Interviewer: The target is ferredoxin: MSAEEVVVSVDTARCVGTGLCAATAPADLELGPDGRARPRRARSTEVGELTEAAELCPMEAIAVHRAATGEQIAPLW

The starting antibody Fv, numbered sequentially along each chain, is: VH: QVQLVQSGAEVKKPGASVKVSCKASGYTFTNSRIHWVRQAPGQGLEWVGWIRPDYGITFYAQKFRGRVTMTRDTSISTAYMELSRLRSDDTAVYYCARTTRSPTEPDNQFDPWGRGTLVTVSS VL: QAVLTQPPSVSGAPGQRVTISCTGSSSNIGGFGDVHWYQQLPGTAPKLLIYEDDNRPSGVPDRFSGSKSGTSASLAITGLQAEDEADYYCQSRDSDGRYHVFGGGTQLTVL

Predicted complex (target, then binder):
Amino acid sequence: MSAEEVVVSVDTARCVGTGLCAATAPADLELGPDGRARPRRARSTEVGELTEAAELCPMEAIAVHRAATGEQIAPLW
Amino acid sequence: QVQLVQSGAEVKKPGASVKVSCKASGYTFTNSRIHWVRQAPGQGLEWVGWIRPDYGITFYAQKFRGRVTMTRDTSISTAYMELSRLRSDDTAVYYCARTTRSPTEPDNQFDPWGRGTLVTVSS
Amino acid sequence: QAVLTQPPSVSGAPGQRVTISCTGSSSNIGGFGDVHWYQQLPGTAPKLLIYEDDNRPSGVPDRFSGSKSGTSASLAITGLQAEDEADYYCQSRDSDGRYHVFGGGTQLTVL
């Protein structure tokens, strides 16, 4: 059985470049040349790390969606 | 129907710890954050923190950081809040409350509260 | 840590309209935008009354309504009834998207 795939998105206007999300989910997020987080890859199975990055982003700049359905799974309210 | 059933009242001495439970039913426990909110006698609501049950992700109000620990056991759909080094001004009713992640979910799953757990701290 | 400011009490006669204000700042209501309202009847747990500024859950009468402008929010109750006598709290996120804060609460008396 394949692991569930998710898509991470980053609202770069909200991202303040603290490095927290990249440190939390280093397989999928990196700091770009402008110091803001961005996805390293289109899809991921690292759901736990990405969920944590999205839930703990102070600016709600990171969202995680199921690849199959488009349902947003993080952040929750 | 969605329910949050909390553990019974506790009486504690200053310096002790208390652990309150919140058992969820009627929804998928891992799909919502559980918030903890307290209310001292005759006072307003004070937010303590939240837990996301699937991965155990927590975030605490700054006032409680270092004294509060929120955990869960997903096998029994139960969230816990433990508050340590109790003092008399921790006397309050402690509520758990679920929030939904989307306004499109049925209203009966939108933000139910437990009935509260009275924790009394007295010498 | 900021507390949203609400009047401590309001009152009205049956059938009348009352409003309850919730005043915050750019770090909460003005920042992340979503304001929720809760009703707490005497001796009971709070119950969600309004979510995301102006939405009513199923089962909440349309005489309850919410609004938000800038850094403040308002709960309006029309056709006031005796059973509306309760405490009312606003809630917002605060400082950043992870923190939450309640208003100080408003005691509504129906005369």

Designer: Every structure and binding change here is a computational prediction, not a measurement.

Interviewer: What does heavy p.Ile57His do?

Designer: It is predicted to weaken binding greatly. In CDR-H2, heavy Ile57 lies against a target helix, touching Thr51, Glu52, Glu55 and Leu56. With histidine, no reliable binding arrangement emerges. A polar ring probably fits this surface less well than a branched hydrocarbon.

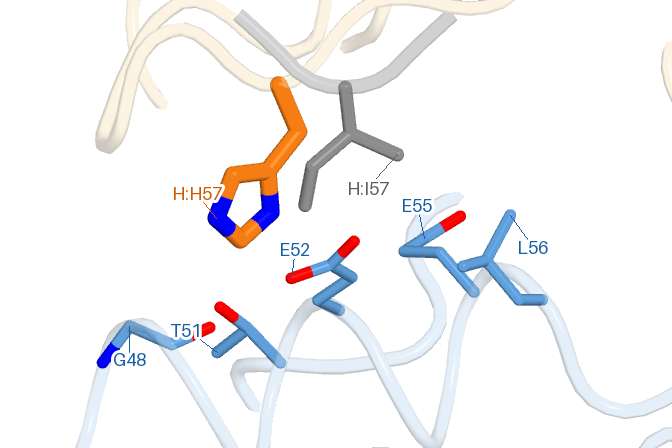
Heavy p.Ile57His near target Thr51 and Leu56, with the old side chain gray, the new one orange and target residues blue. In every panel, a dashed line is a polar contact in that particular model; the text follows the consensus of the predictions, so the two can differ.

Interviewer: And heavy p.Ile57His together with light p.Gln91Phe?

Designer: The pair is predicted to destabilize the complex severely. Light Gln91, in CDR-L3, has no consistent target contact, and the variant cannot be placed with confidence. The histidine does comparable damage alone, so this says little about the phenylalanine.

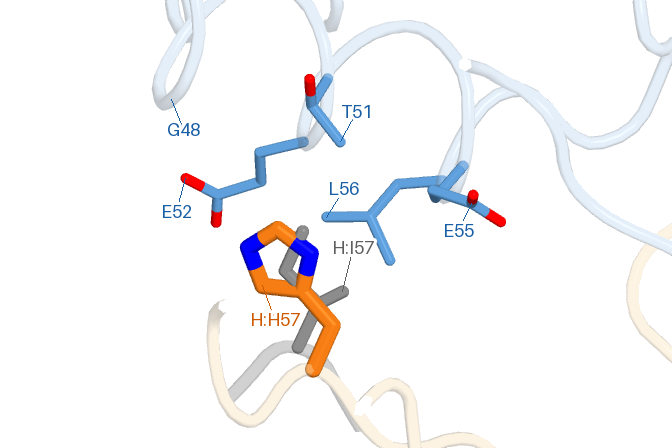
Heavy p.Ile57His beside target Glu52, Glu55 and Leu56.

Interviewer: What about heavy p.Arg33Phe with light p.Arg98Tyr?

Designer: Predicted binding is much weaker. Heavy Arg33, in CDR-H1, forms a salt bridge with target Glu55, hydrogen-bonds to the Leu76 backbone and rests against Leu76 and Trp77. Light Arg98, in CDR-L3, bonds to the target's Leu56 backbone and touches Leu56 and Pro58. Aromatic rings lack arginine's charge and flexibility, though their placement here is uncertain.

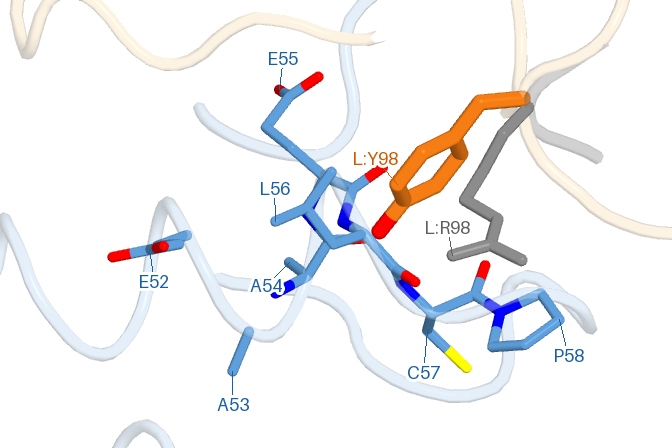
Light p.Arg98Tyr overlaid on the parent pose, near target Leu56 and Pro58.

Interviewer: How does heavy p.Tyr55Arg fare with light p.Arg93Tyr?

Designer: It is predicted to destabilize the complex greatly. Heavy Tyr55, in CDR-H2, covers the target's helical Val47, Gly48 and Thr51, while light Arg93, in CDR-L3, pairs with target Glu60. The new contacts are unresolved. Losing either the aromatic cover or the salt bridge could be responsible.

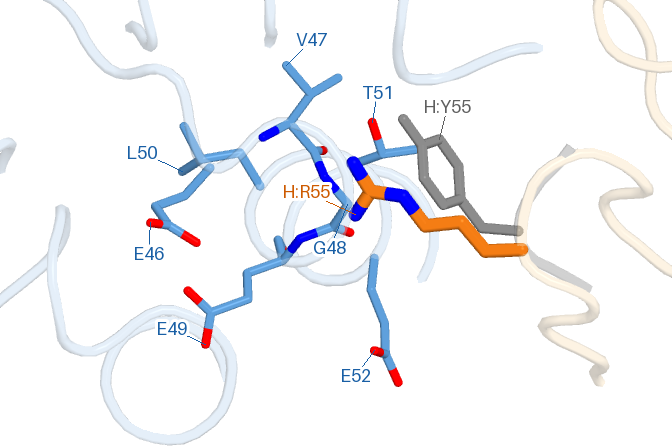
Heavy p.Tyr55Arg overlaid on the parent pose, near target Val47, Gly48 and Thr51.

Interviewer: And heavy p.Thr100Ser with light p.Arg93His?

Designer: Binding is predicted to weaken sharply, with no dependable pose. Heavy Thr100, in CDR-H3, only grazes target Trp77. Histidine is shorter than arginine and mostly neutral, so I suspect loss of the salt bridge to target Glu60, but neither mutation is isolated.

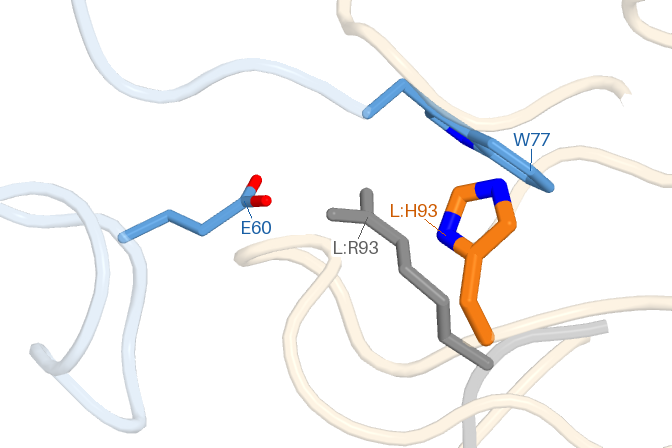
Light p.Arg93His overlaid on the parent pose, near target Glu60 and Trp77.

Interviewer: What follows from heavy p.Arg33Gln plus heavy p.Arg101Gly?

Designer: A large predicted destabilization. These arginines pair with target Glu55 and Glu71, respectively, and both touch target Leu76. The variant's geometry is uncertain, but neither replacement can form a salt bridge, and glycine may also loosen CDR-H3.

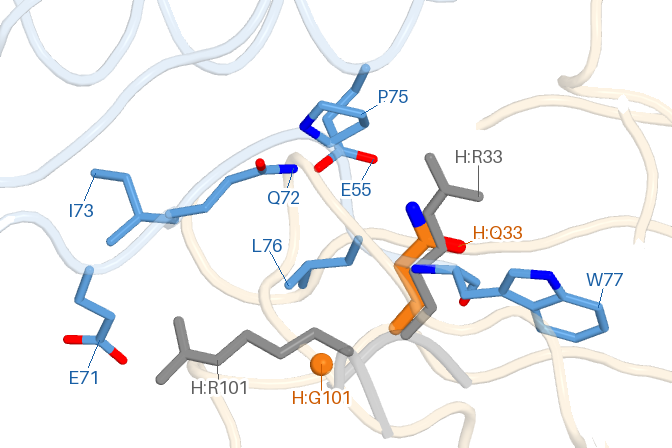
Heavy p.Arg33Gln and p.Arg101Gly overlaid on the parent pose, near target Glu55, Glu71 and Leu76.

Interviewer: What about heavy p.Tyr55Leu with light p.Arg98Leu?

Designer: Together they are predicted to weaken binding greatly, leaving the pose undetermined. Leucine offers neither tyrosine's broad face for the target helix nor arginine's hydrogen bond to the target's Leu56 backbone. Hydrophobicity alone seems insufficient for at least one of these positions.

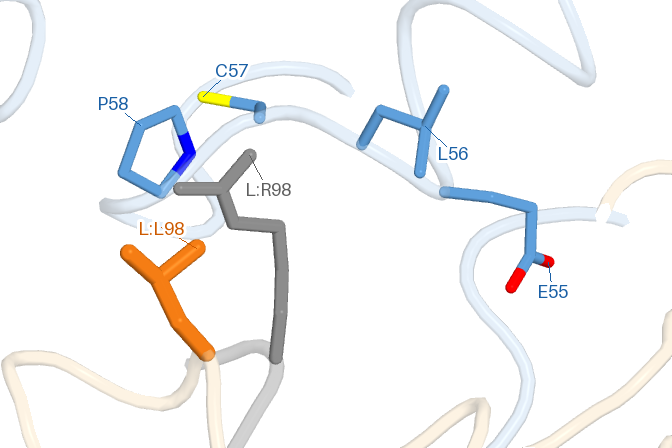
Light p.Arg98Leu overlaid on the parent pose, near target Leu56 and Pro58.

Interviewer: And heavy p.Ile57Pro alone?

Designer: The complex is predicted to be far less stable, and no trustworthy arrangement appears. Proline restricts the backbone and lacks isoleucine's reach toward the target helix. Taken with histidine, this suggests that isoleucine's shape matters.

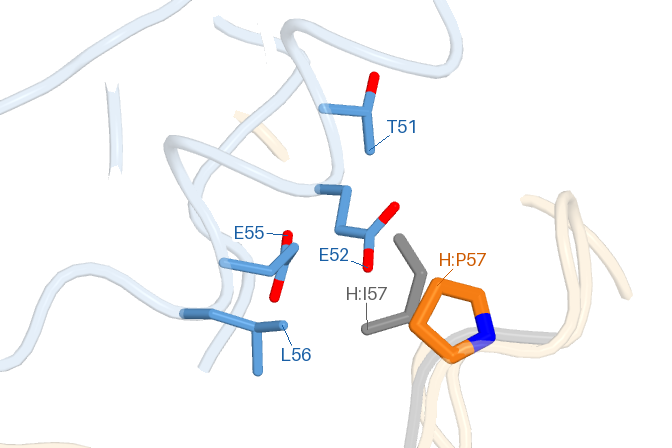
Heavy p.Ile57Pro overlaid on the parent pose, near target Thr51, Glu55 and Leu56.

Interviewer: How about heavy p.Arg33Gly with light p.Arg98Lys?

Designer: Predicted binding weakens drastically. Glycine removes the side chain linking target Glu55 to Leu76 and Trp77. Lysine keeps its position positive but may not reproduce the bond to the target's Leu56 backbone. The new contacts are unknown, and the effects cannot be separated.

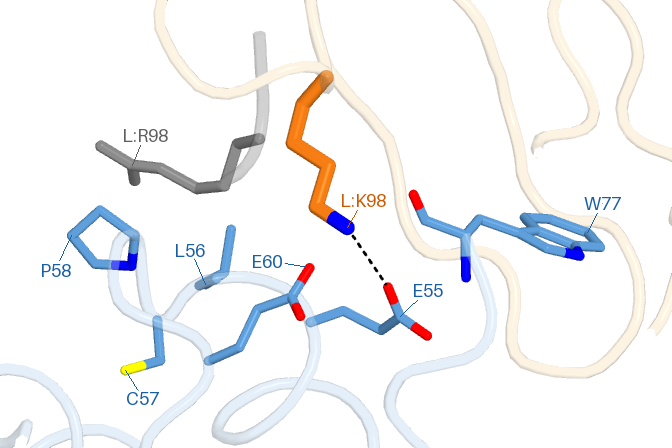
Light p.Arg98Lys beside target Leu56, Cys57 and Pro58.

Interviewer: What does heavy p.Arg33Met do by itself?

Designer: It is predicted to weaken binding. Methionine still touches target Leu76 but gives up the backbone bond, the Glu55 salt bridge and the Trp77 contact. Heavy Thr99 also stops packing against target Trp77, and light Gly97 loses its backbone bond to target Pro58. Arginine's charged tip appears to matter beyond filling space.

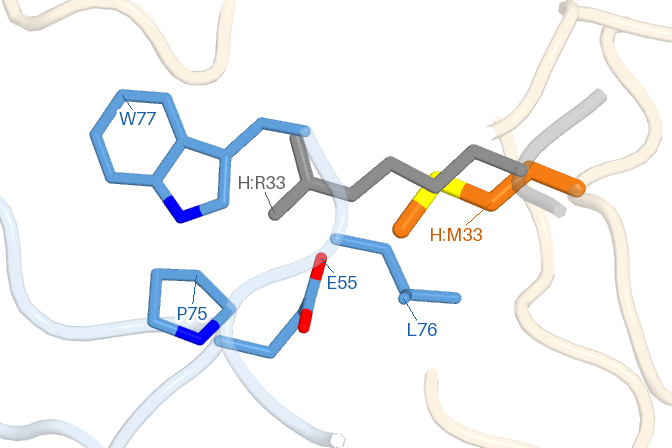
Heavy p.Arg33Met with target Glu55, Leu76 and Trp77.

Interviewer: And light p.Phe32Ile?

Designer: Predicted binding is essentially unchanged, so the starting design remains the parent sequence. This CDR-L1 position loses its contact with target Met59, while heavy Phe59 gains one with target Leu56. The changes may offset each other, or the ring may contribute little.

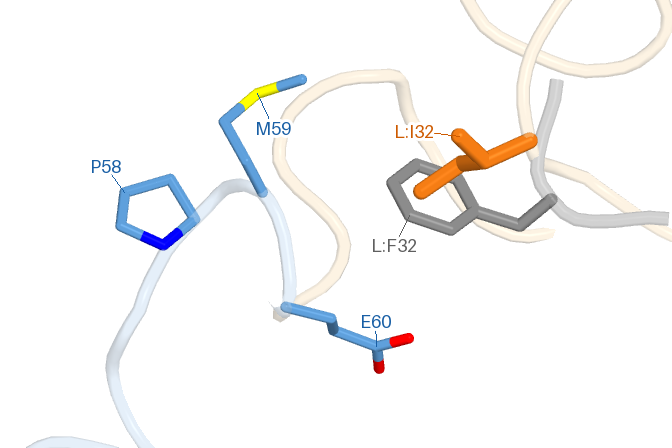
Light p.Phe32Ile near target Pro58, Met59 and Glu60.

Interviewer: What happens with heavy p.Ser32Glu and light p.His100Asp?

Designer: They are predicted to destabilize the complex severely. Heavy Ser32, in CDR-H1, only brushes target Leu76, as light His100, in CDR-L3, does target Trp77. No credible pose explains the loss, though added negative charge may repel this glutamate-rich surface.

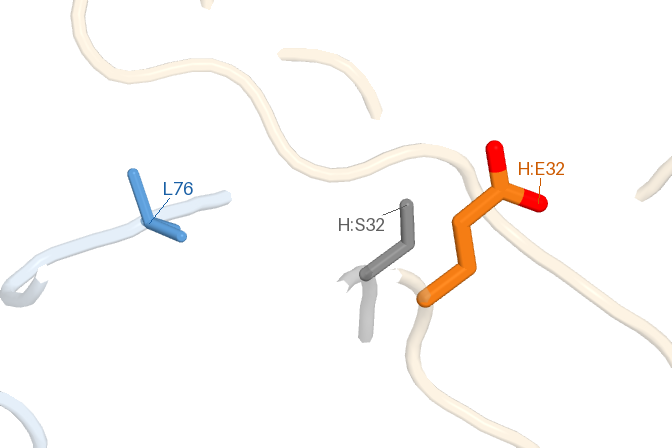
Heavy p.Ser32Glu beside target Leu76.

Interviewer: And heavy p.Tyr55Asn?

Designer: Binding is predicted to be far weaker, and the antibody's placement becomes uncertain. Small, polar asparagine probably cannot cover target Val47, Gly48 and Thr51. Glycine leaves a flat patch on a helix, which may suit an aromatic ring.

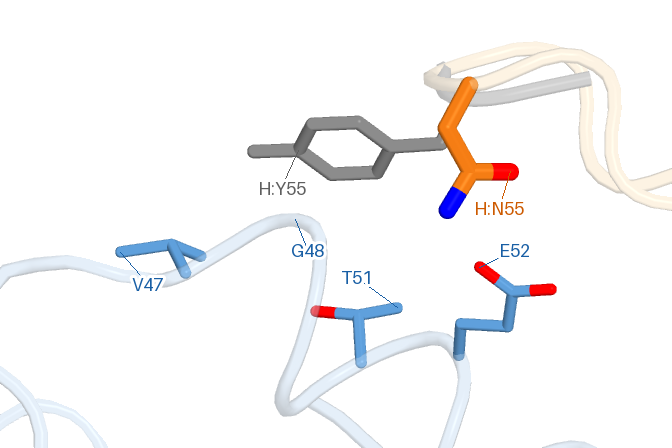
Heavy p.Tyr55Asn overlaid on the parent pose, near target Val47, Gly48 and Thr51.

Interviewer: What does light p.Gln91Phe do alone?

Designer: It is predicted to strengthen binding, and this variant becomes the parent sequence. Phenylalanine meets target Trp77 where glutamine makes no lasting contact, plausibly giving the indole a nonpolar partner. Light Asp34 also gains packing and a hydrogen bond with that tryptophan, and heavy Arg101 gains a salt bridge to target Glu60, although heavy Thr99 loses its packing against target Trp77.

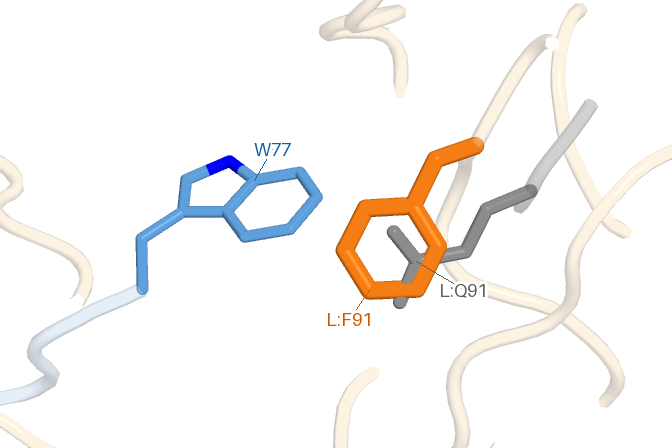
Light p.Gln91Phe beside target Trp77.

Interviewer: From that parent sequence, what about heavy p.Ser32Phe with light p.Asp96Tyr?

Designer: Predicted binding weakens greatly. Heavy Phe32 still only skims target Leu76. In CDR-L3, light Asp96 sits against target Pro58, whereas tyrosine merely grazes Pro58 and Glu60. Neighboring light Gly97 loses its backbone bond to that proline, suggesting a disturbed loop, even though heavy Thr99 regains its packing against target Trp77.

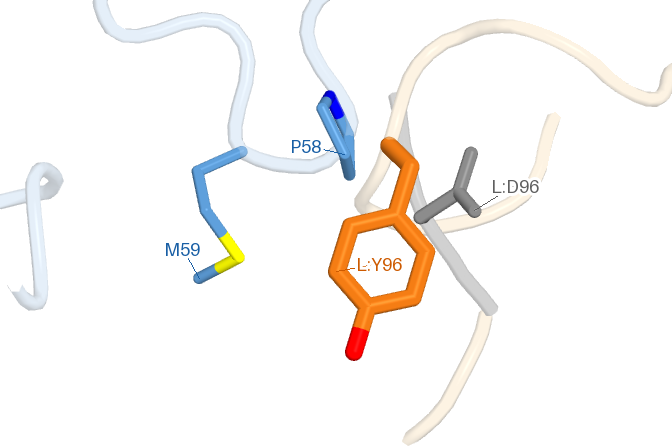
Light p.Asp96Tyr near target Pro58 and Met59.

Interviewer: And heavy p.Ser32Thr with light p.Phe91Trp?

Designer: This variant is predicted to stabilize the complex, and both mutations enter the parent sequence. Light Trp91 keeps the contact with target Trp77, while heavy Thr32 stays marginal at target Leu76. Heavy Thr99 packs against target Trp77 again, but light Asp34 loses its hydrogen bond there, and heavy Arg101 its bridge to target Glu60. The larger ring may fit better, though credit belongs to the pair.

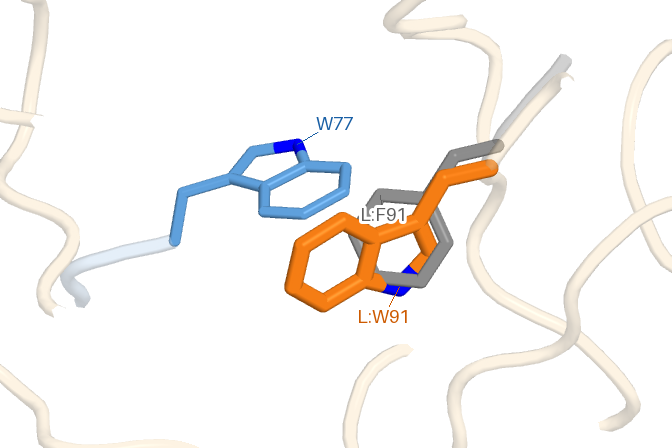
Light p.Phe91Trp beside target Trp77.

Interviewer: What does heavy p.Thr99Phe do?

Designer: It is predicted to destabilize the complex. This CDR-H3 threonine both nestles against target Trp77 and hydrogen-bonds to its backbone, while phenylalanine hardly reaches it. The ring has no hydroxyl and may be too bulky here.

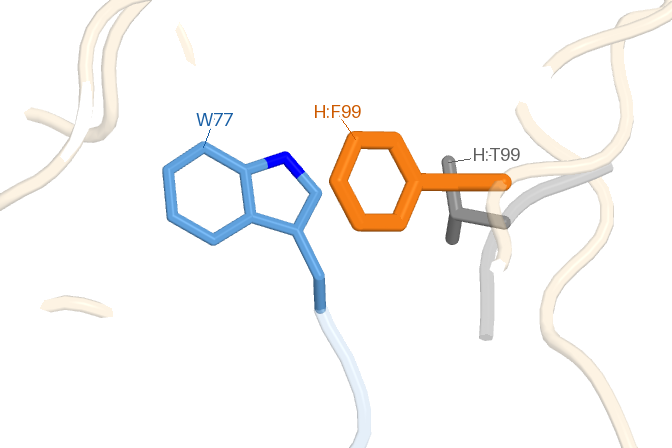
Heavy p.Thr99Phe beside target Trp77.

Interviewer: And heavy p.Arg101Phe with light p.Trp91Gln?

Designer: Much weaker binding is predicted. Heavy position 101 trades its contact with target Gln72 for a glancing one with Trp77, and light position 91 disengages. Target Trp77 also loses backbone bonds from heavy His35 and Thr99, and packing from light His36. New contacts, heavy Phe59 with target Leu56 and light Asp96 with the target's Met59 backbone, apparently cannot compensate.

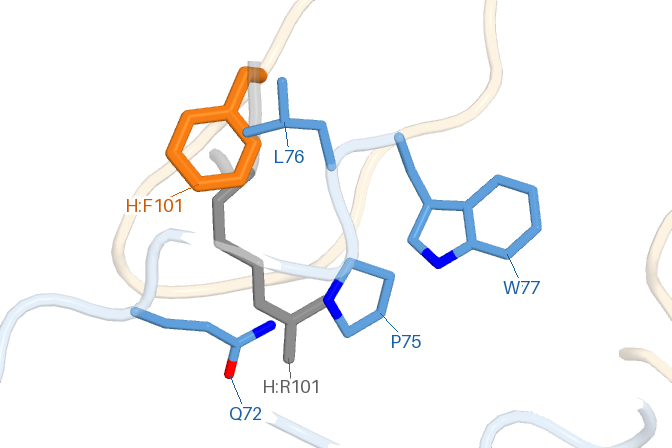
Heavy p.Arg101Phe near target Gln72, Leu76 and Trp77.

Interviewer: Which design comes out best overall?

Designer: The one carrying heavy p.Ser32Thr and light p.Gln91Trp relative to the start. It is predicted to bind far more strongly than the starting design, with moderate confidence in the modelled interface. Its sequence is: VH: QVQLVQSGAEVKKPGASVKVSCKASGYTFTNTRIHWVRQAPGQGLEWVGWIRPDYGITFYAQKFRGRVTMTRDTSISTAYMELSRLRSDDTAVYYCARTTRSPTEPDNQFDPWGRGTLVTVSS VL: QAVLTQPPSVSGAPGQRVTISCTGSSSNIGGFGDVHWYQQLPGTAPKLLIYEDDNRPSGVPDRFSGSKSGTSASLAITGLQAEDEADYYCWSRDSDGRYHVFGGGTQLTVL

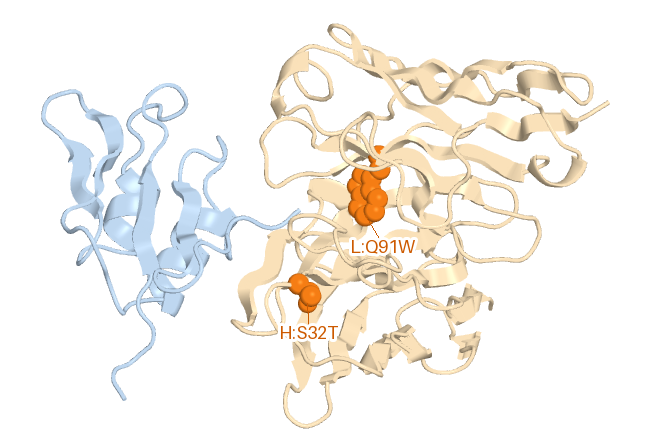
The final complex, with the target pale blue, the binder pale orange and the side chains changed by heavy p.Ser32Thr and light p.Gln91Trp as orange spheres.

Interviewer: What does this target want from a binder?

Designer: The predictions favor surrounding target Trp77 with an aromatic side chain at light 91 and a small hydrogen-bonding threonine at heavy 99. Along the target helix, they favor aromatic heavy Tyr55 and branched heavy Ile57, with heavy Arg33 connecting target Glu55 to the Leu76 and Trp77 backbone. Heavy Trp50 and Arg52 also engage that glutamate, though no variant tests them.

Paired mutations suggest, less firmly, keeping light Arg93 for target Glu60 and light Asp96, Gly97 and Arg98 around target Pro58. The predictions argue against removing interface arginines, adding acidic residues near the target's tail, or putting bulky rings where small residues support backbone hydrogen bonds.